Biochemist: The target is odorant binding protein 5 from Acrididae.

Target sequence: MDKGTTAALTASLLIVVAAVHTQALSLEQLRQTSKIVRNMCLKKTSVDLALVEGIQEGKFPDDQNLKCYMKCCMGAMQVLRQGRYNVNAAKNQAEKMLPPDLKDRFIAMLDACSDQAVGEDDCEMAYQLTKCSYEADKEIFLFP

Starting minibinder: SAAAREAILLKKMSKEVEELTVIAMGLDSDGKEVIRRKMEAVGEKYNTPSMQQIVKAAKIFFLN

Here is the predicted structure of the unmutated complex.
Amino acid sequence: MDKGTTAALTASLLIVVAAVHTQALSLEQLRQTSKIVRNMCLKKTSVDLALVEGIQEGKFPDDQNLKCYMKCCMGAMQVLRQGRYNVNAAKNQAEKMLPPDLKDRFIAMLDACSDQAVGEDDCEMAYQLTKCSYEADKEIFLFP
Amino acid sequence: SAAAREAILLKKMSKEVEELTVIAMGLDSDGKEVIRRKMEAVGEKYNTPSMQQIVKAAKIFFLN
Repeated sequence: MDKGTTAALTASLLIVVAAVHTQALSLEQLRQTSKIVRNMCLKKTSVDLALVEGIQEGKFPDDQNLKCYMKCCMGAMQVLRQGRYNVNAAKNQAEKMLPPDLKDRFIAMLDACSDQAVGEDDCEMAYQLTKCSYEADKEIFLFP
Repeated sequence: SAAAREAILLKKMSKEVEELTVIAMGLDSDGKEVIRRKMEAVGEKYNTPSMQQIVKAAKIFFLN
């Protein structure tokens, strides 16, 4: 119960804090940043919240509002701009935010899905990119 | 409680970050740079390590 108040109880502070604390802090920050993106894109689209909650479980029904929610999220994070998958921006974000072992897996996922950058409709492109990313690596997949 | 007070501050900060992000989405690179400076001021106002890192993430994701 009080282990969190005595941060020095754990092993070497420098090594554990650098590896585990940075990763845990990054995951918490990603979750909080995801809430900001979700709130914005729920307000900007007519998507049903239940569909949004299903994304992390790999549930991707053919719903236009869900697809445009995905576009909103990717656009806000500058991953999808003007009908283009900006894979380099996504890689740069990953390099700044993720610990090394998660970073390599995330970049591999981005590269695996780079050929999904074609389509007439940005919402459909976002949808296909999201599905591809989930199938490429379900364990590291994270969506707002 | 301390947890309740922290949640209140996080909610306030998140609203300020969201408002700036919405404004920035309609702006070009020069306008986004103005918003980046305002986002830095939010990070100074909400000066806990966790809140500062959320502002840092927002700058990376939303403001180039």

Structural biologist: Every structure and effect here is computed rather than measured.

Biochemist: The first round changes binder Val17 to Leu and Ile54 to Met. Is predicted binding worse than for the template, our best design so far?

Structural biologist: No, they're comparable, so the start remains the template. Val17, on helix 1, rests against target Ile36, and Ile54, on helix 3, against target Gln29 and Gln32. Both replacements stay hydrophobic, but the variant has no reliable placement, leaving their contacts unknown.

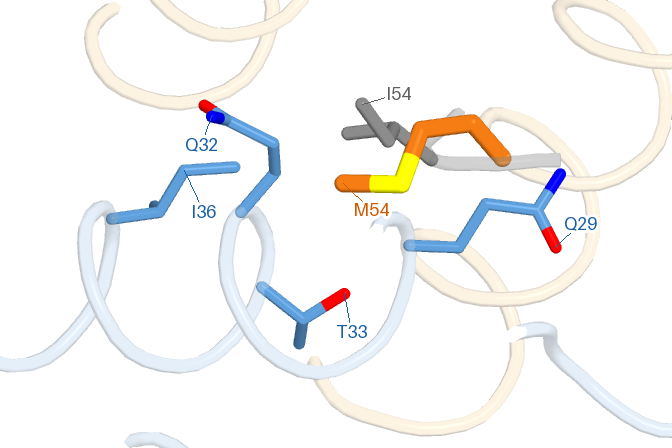
Binder Ile54 to Met, old side chain gray and new orange, with target Gln29, Gln32, Thr33 and Ile36 in blue. These views use one predicted model apiece and draw its polar contacts as dashes; the description keeps to bonds found in a majority of the models.

Biochemist: Should we expect the target to be bound less tightly after Phe62 to Asn and Asn64 to Tyr?

Structural biologist: Yes, less tightly. Binder Phe62, on helix 3, sits against target Thr33, Val37, Ala76 and Met77, while loop residue Asn64 grazes target Gln78. Polar asparagine may suit that greasy patch poorly, but the new pose is uncertain and the mutations come together.

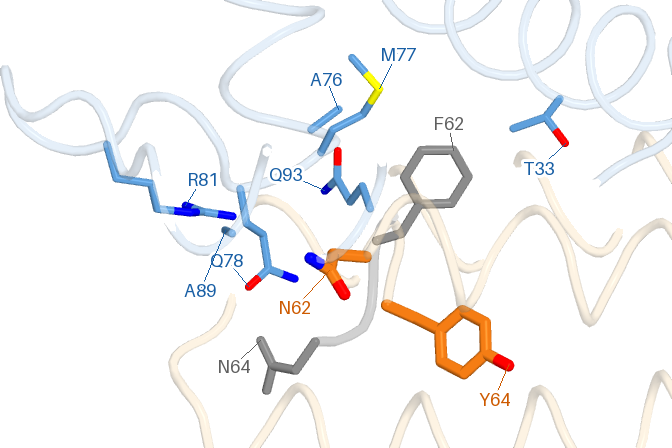
Binder Phe62 to Asn and Asn64 to Tyr, with target Thr33, Ala76, Met77 and Gln78.

Biochemist: Does Gln53 to Glu make this a weaker binder in the prediction?

Structural biologist: No, binding is about unchanged, and the template stays. Binder Gln53, on helix 3, leans on target Gln29. Glutamate adds charge at a similar size, though its contacts can't be assigned with confidence.

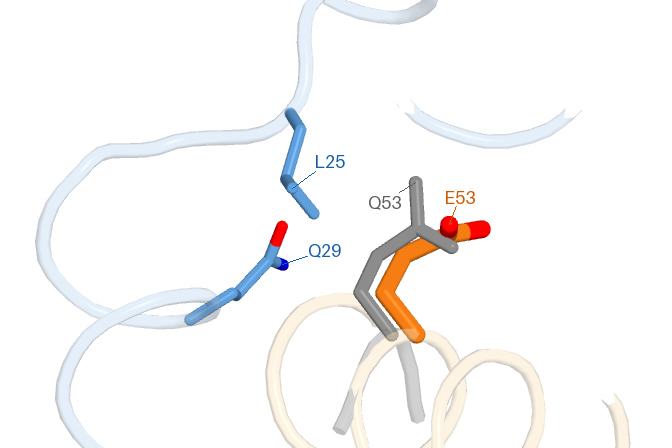
Binder Gln53 to Glu, with target Leu25 and Gln29.

Biochemist: Would Val22 to Leu with Ile60 to Trp be expected to raise or lower binding?

Structural biologist: Lower it, most likely. Binder Val22, on helix 1, meets target Met40, and Ile60, on helix 3, meets target Gln93, Lys96 and Met97. Either larger replacement could crowd its neighbours, but there is no dependable pose to confirm that.

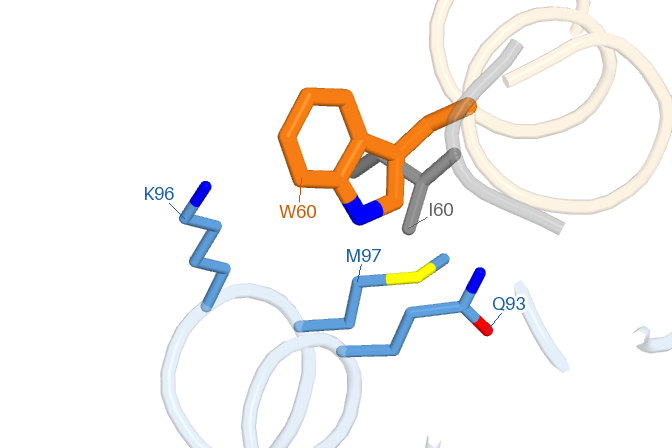
Binder Ile60 to Trp, with target Gln93, Lys96 and Met97.

Biochemist: In which direction do Leu10 to Ile and Leu63 to Tyr push predicted binding?

Structural biologist: Downward. Binder Leu10, on helix 1, only brushes target Gln32, as Leu63, on helix 3, does target Gln78. The variant's placement is uncertain, and such light contacts don't explain the loss.

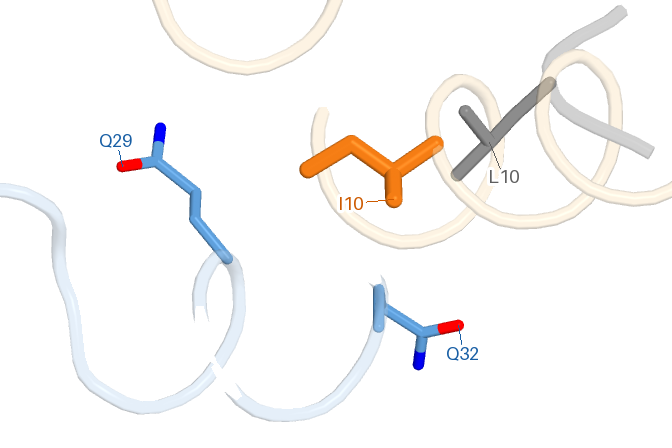
Binder Leu10 to Ile, with target Gln29 and Gln32.

Biochemist: Up, down or flat: how does Lys56 to Arg affect modelled binding?

Structural biologist: Up, and this becomes the template. Binder Lys56, on helix 3, has no consistent partner, whereas arginine hydrogen-bonds to the target backbone at Gln23 and Lys96. Its broad guanidinium group offers several donors, which probably lets it bridge them. Meanwhile, binder Phe62 loses contact with target Thr33.

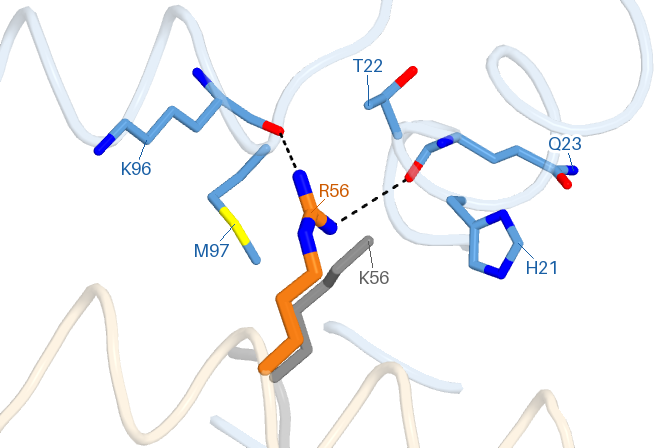
Binder Lys56 to Arg, with target Thr22, Gln23 and Lys96.

Biochemist: Is the variant with Glu18 to Asp and Phe61 to Tyr predicted to bind worse than this template?

Structural biologist: Yes, far worse. Binder Glu18, on helix 1, forms a salt bridge with target Lys43 and lies against Ile36, Asn39 and Met40. Binder Phe61, on helix 3, contacts target Thr33, Met77, Gln93 and Met97. Aspartate may fall short, or tyrosine's hydroxyl may fit badly, but neither is isolated and the new pose is unreliable.

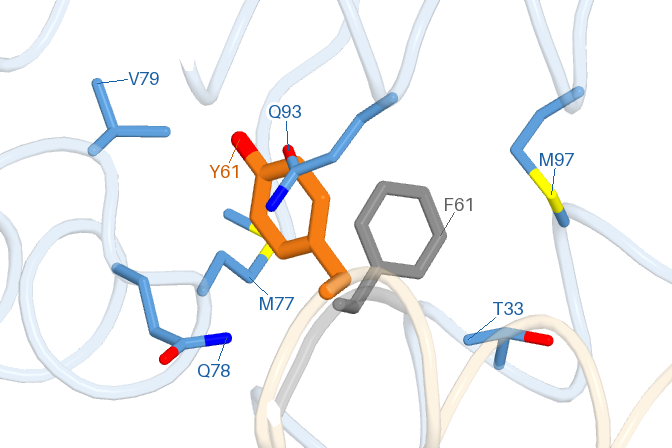
Binder Phe61 to Tyr, laid onto the earlier pose, with target Thr33, Met77, Gln93 and Met97.

Biochemist: Will the modelled grip loosen after Arg56 to Ile and Asn64 to His?

Structural biologist: Yes, greatly. Isoleucine's side chain cannot make the hydrogen bonds from binder Arg56 to target Gln23 and Lys96, a plausible cause. However, binder Asn64 has a backbone hydrogen bond with target Gln78, and without a trustworthy pose its fate is unknown.

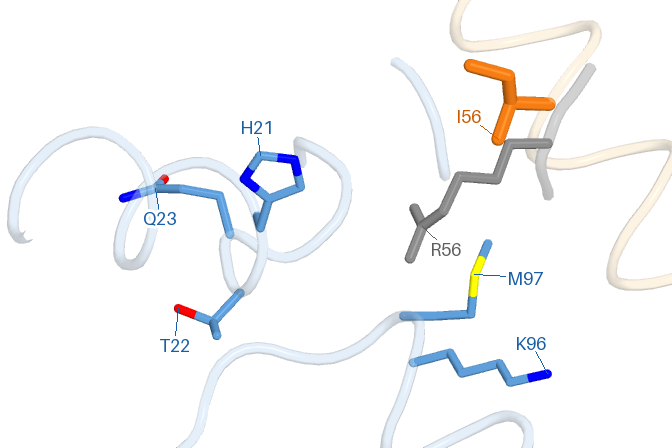
Binder Arg56 to Ile, with target Thr22, Gln23 and Lys96.

Biochemist: Does Phe61 to Thr weaken predicted binding?

Structural biologist: No, it's about the same, and the template keeps Phe61. Threonine retains target Met77 and the backbone hydrogen bond to Gln78, but gives up Thr33, Gln93 and Met97. Target Ile36 trades binder Ser14 for Phe62, and binder Lys32 no longer sits near the like-charged target Arg81. Those shifts may offset the missing ring.

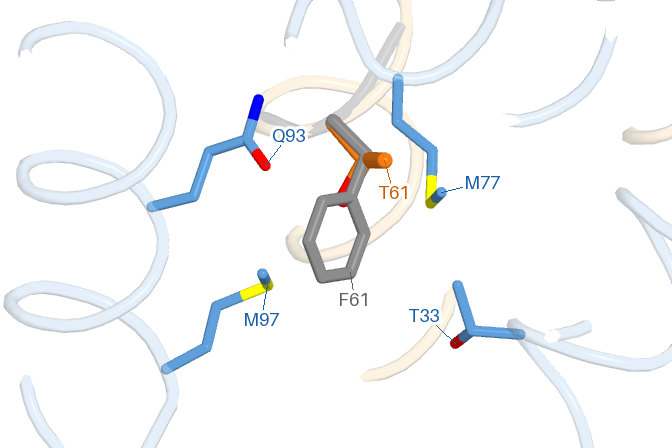
Binder Phe61 to Thr, with target Thr33, Met77, Gln93 and Met97.

Biochemist: Would you expect Ser14 to Asp to raise or lower binding?

Structural biologist: Lower it, most likely. Binder Ser14, on helix 1, lies against target Ile36, while aspartate merely skims target Gln32. A charge is probably unwelcome beside isoleucine. Binder Phe62 regains target Thr33, apparently without making up the loss.

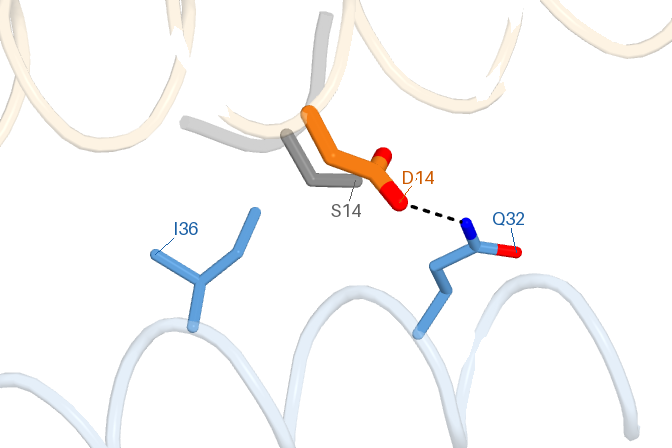
Binder Ser14 to Asp, with target Gln32 and Ile36.

Biochemist: Which way does Phe62 to Leu push computed binding?

Structural biologist: Downward. Leucine keeps target Val37 and Met77 but loses Ala76. Next door, binder Phe61 loses target Thr33 and its backbone hydrogen bond to Gln78. Hydrophobicity alone seems insufficient here, and the larger ring may also help seat its neighbour.

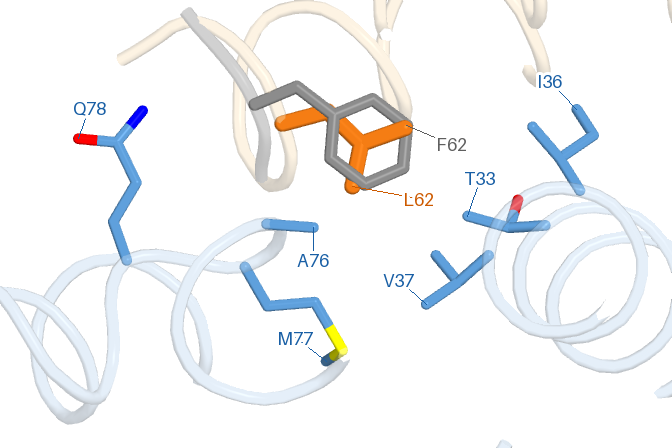
Binder Phe62 to Leu, with target Val37, Ala76, Met77 and Gln78.

Biochemist: Up, down or flat: what is predicted for Ile60 to His?

Structural biologist: Down, sharply. Binder Ile60 nestles among target Gln93, Lys96 and Met97, whose side chains all offer nonpolar carbon. A polar ring probably matches that surface poorly, although the variant can't be placed reliably.

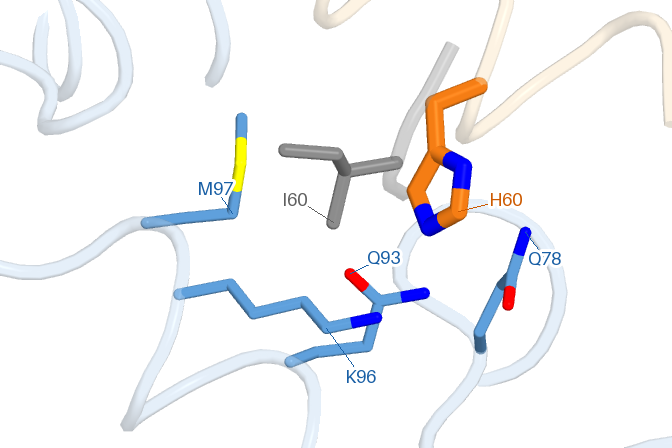
Binder Ile60 to His, with target Gln93, Lys96 and Met97.

Biochemist: Is the variant with Met51 to Leu and Ala57 to Gly predicted to bind worse?

Structural biologist: No, better, and both helix 3 mutations join the template. Binder position 51 has no lasting target contact either way. Ala57 rests on target Leu25, whereas glycine lightly touches Leu25, Thr33 and Met97. Binder Phe61 gains target Val37, and Phe62 exchanges target Met77 for Ile36. Removing a methyl group might let the helix resettle, but either mutation could be responsible.

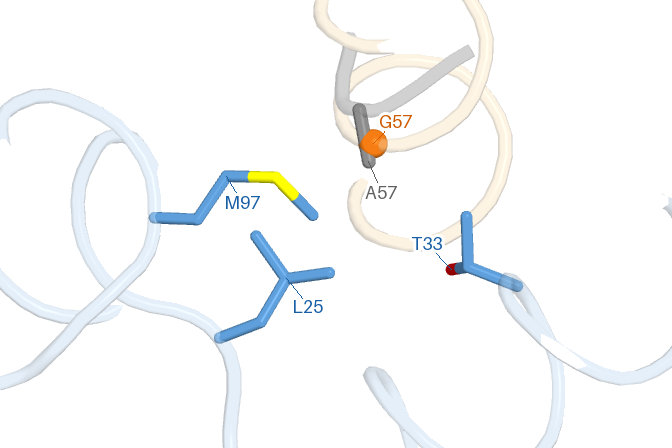
Binder Ala57 to Gly, with target Leu25, Thr33 and Met97.

Biochemist: Is the target expected to be held less tightly after Ser50 to Asn?

Structural biologist: No, more tightly, so Asn50 is carried forward. On binder helix 3, serine hardly reaches target Gln29, while the longer asparagine hydrogen-bonds to it. Binder Asn64 also gains a hydrogen bond to target Lys96. Both bonds may contribute.

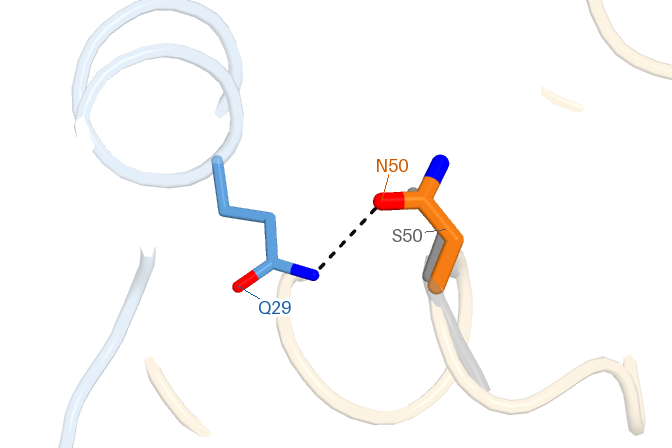
Binder Ser50 to Asn, with target Gln29.

Biochemist: Do Thr21 to Gly and Leu63 to Val make a weaker binder in the prediction?

Structural biologist: No, a much stronger one, and both enter the template. Binder Thr21, on helix 1, presses on target Met40, which glycine only grazes, and binder Phe62 now reaches that methionine. Position 63 brushes target Gln78 before and after. Removing threonine's side chain may make room for closer packing, though neither mutation is tested alone.

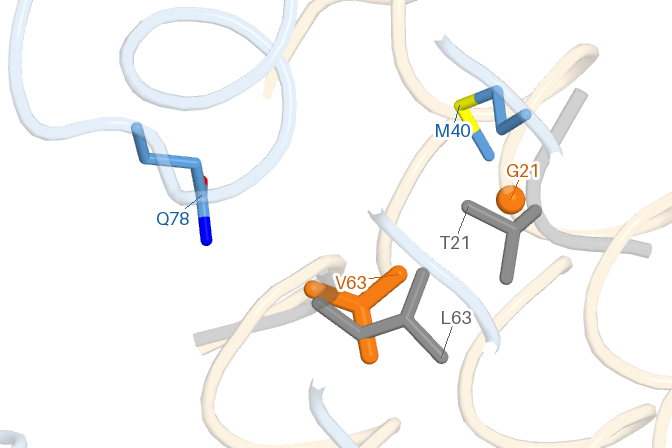
Binder Thr21 to Gly and Leu63 to Val, with target Met40 and Gln78.

Biochemist: Relative to that template, should we expect Gln53 to Tyr to raise or lower binding?

Structural biologist: Lower it, most likely by a lot. Binder Gln53 hydrogen-bonds to the backbone of target Ala24 and leans on Gln29. The variant adopts a different pose, with tyrosine against target Met1, Thr6 and Leu9 and hydrogen-bonded to Thr10. The bulky ring may not fit the original site.

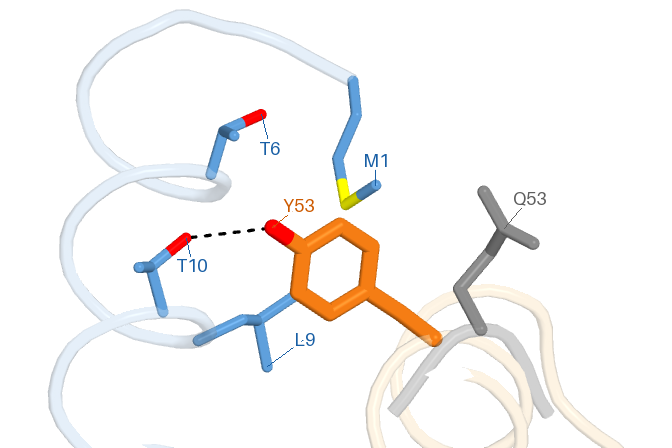
Binder Gln53 to Tyr, the old binder laid onto the new pose, with target Met1, Thr6, Leu9 and Thr10.

Biochemist: In which direction do Asn50 to Gln and Phe61 to Gly move modelled binding?

Structural biologist: Steeply downward, with a changed pose. Binder position 50 loses its hydrogen bond to target Gln29 and just skims Leu9. Glycine keeps none of Phe61's contacts with target Thr33, Val37, Met77, Gln78 and Met97. Either loss could unseat the binder.

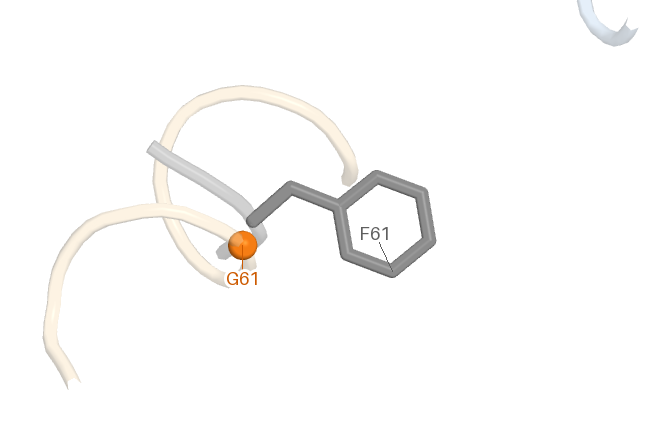
Binder Phe61 to Gly, the old binder laid onto the new pose, with no target residue close enough to draw.

Biochemist: Which design ranks best overall?

Structural biologist: The one combining Thr21 to Gly, Ser50 to Asn, Met51 to Leu, Lys56 to Arg, Ala57 to Gly and Leu63 to Val. It is predicted to bind far better than the start, with a confidently modelled interface.

Its sequence: SAAAREAILLKKMSKEVEELGVIAMGLDSDGKEVIRRKMEAVGEKYNTPNLQQIVRGAKIFFVN

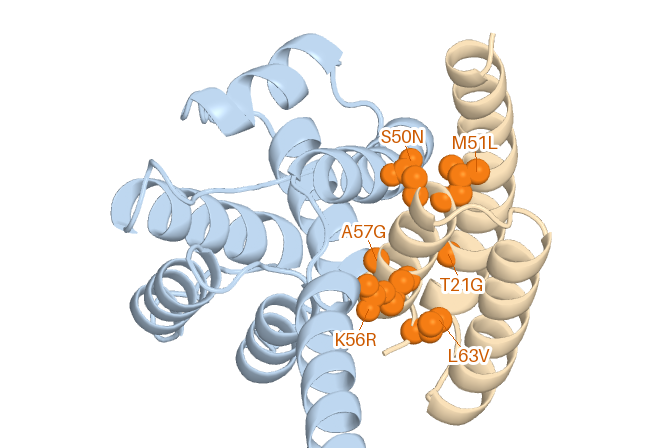
The final complex, target pale blue and binder pale orange, with side chains that differ from the start as orange spheres.

Biochemist: What does this target want from a binder?

Structural biologist: The predictions favor a hydrophobic centre on helix 3: aliphatic Ile60 against target Gln93, Lys96 and Met97, and aromatic Phe62 against target Ile36, Val37, Met40 and Ala76. Binder Phe61 also packs broadly, though threonine is comparable in an earlier template. On helix 1, binder Ser14, Val17, Val22 and Met25 cover target Ile36 and Met40, while Glu18 pairs with target Lys43.

Around that centre, they favor hydrogen-bonding side chains: Asn50 for target Gln29, Gln53 for the backbone of target Ala24, and Arg56 for nearby target backbone, at Thr22 in the final design. Glycines at binder positions 21 and 57 are favored too, but the evidence comes only from paired mutations.

They argue against aspartate at binder position 14, tyrosine at 53, histidine at 60 and leucine at 62, each of which lowers predicted binding on its own.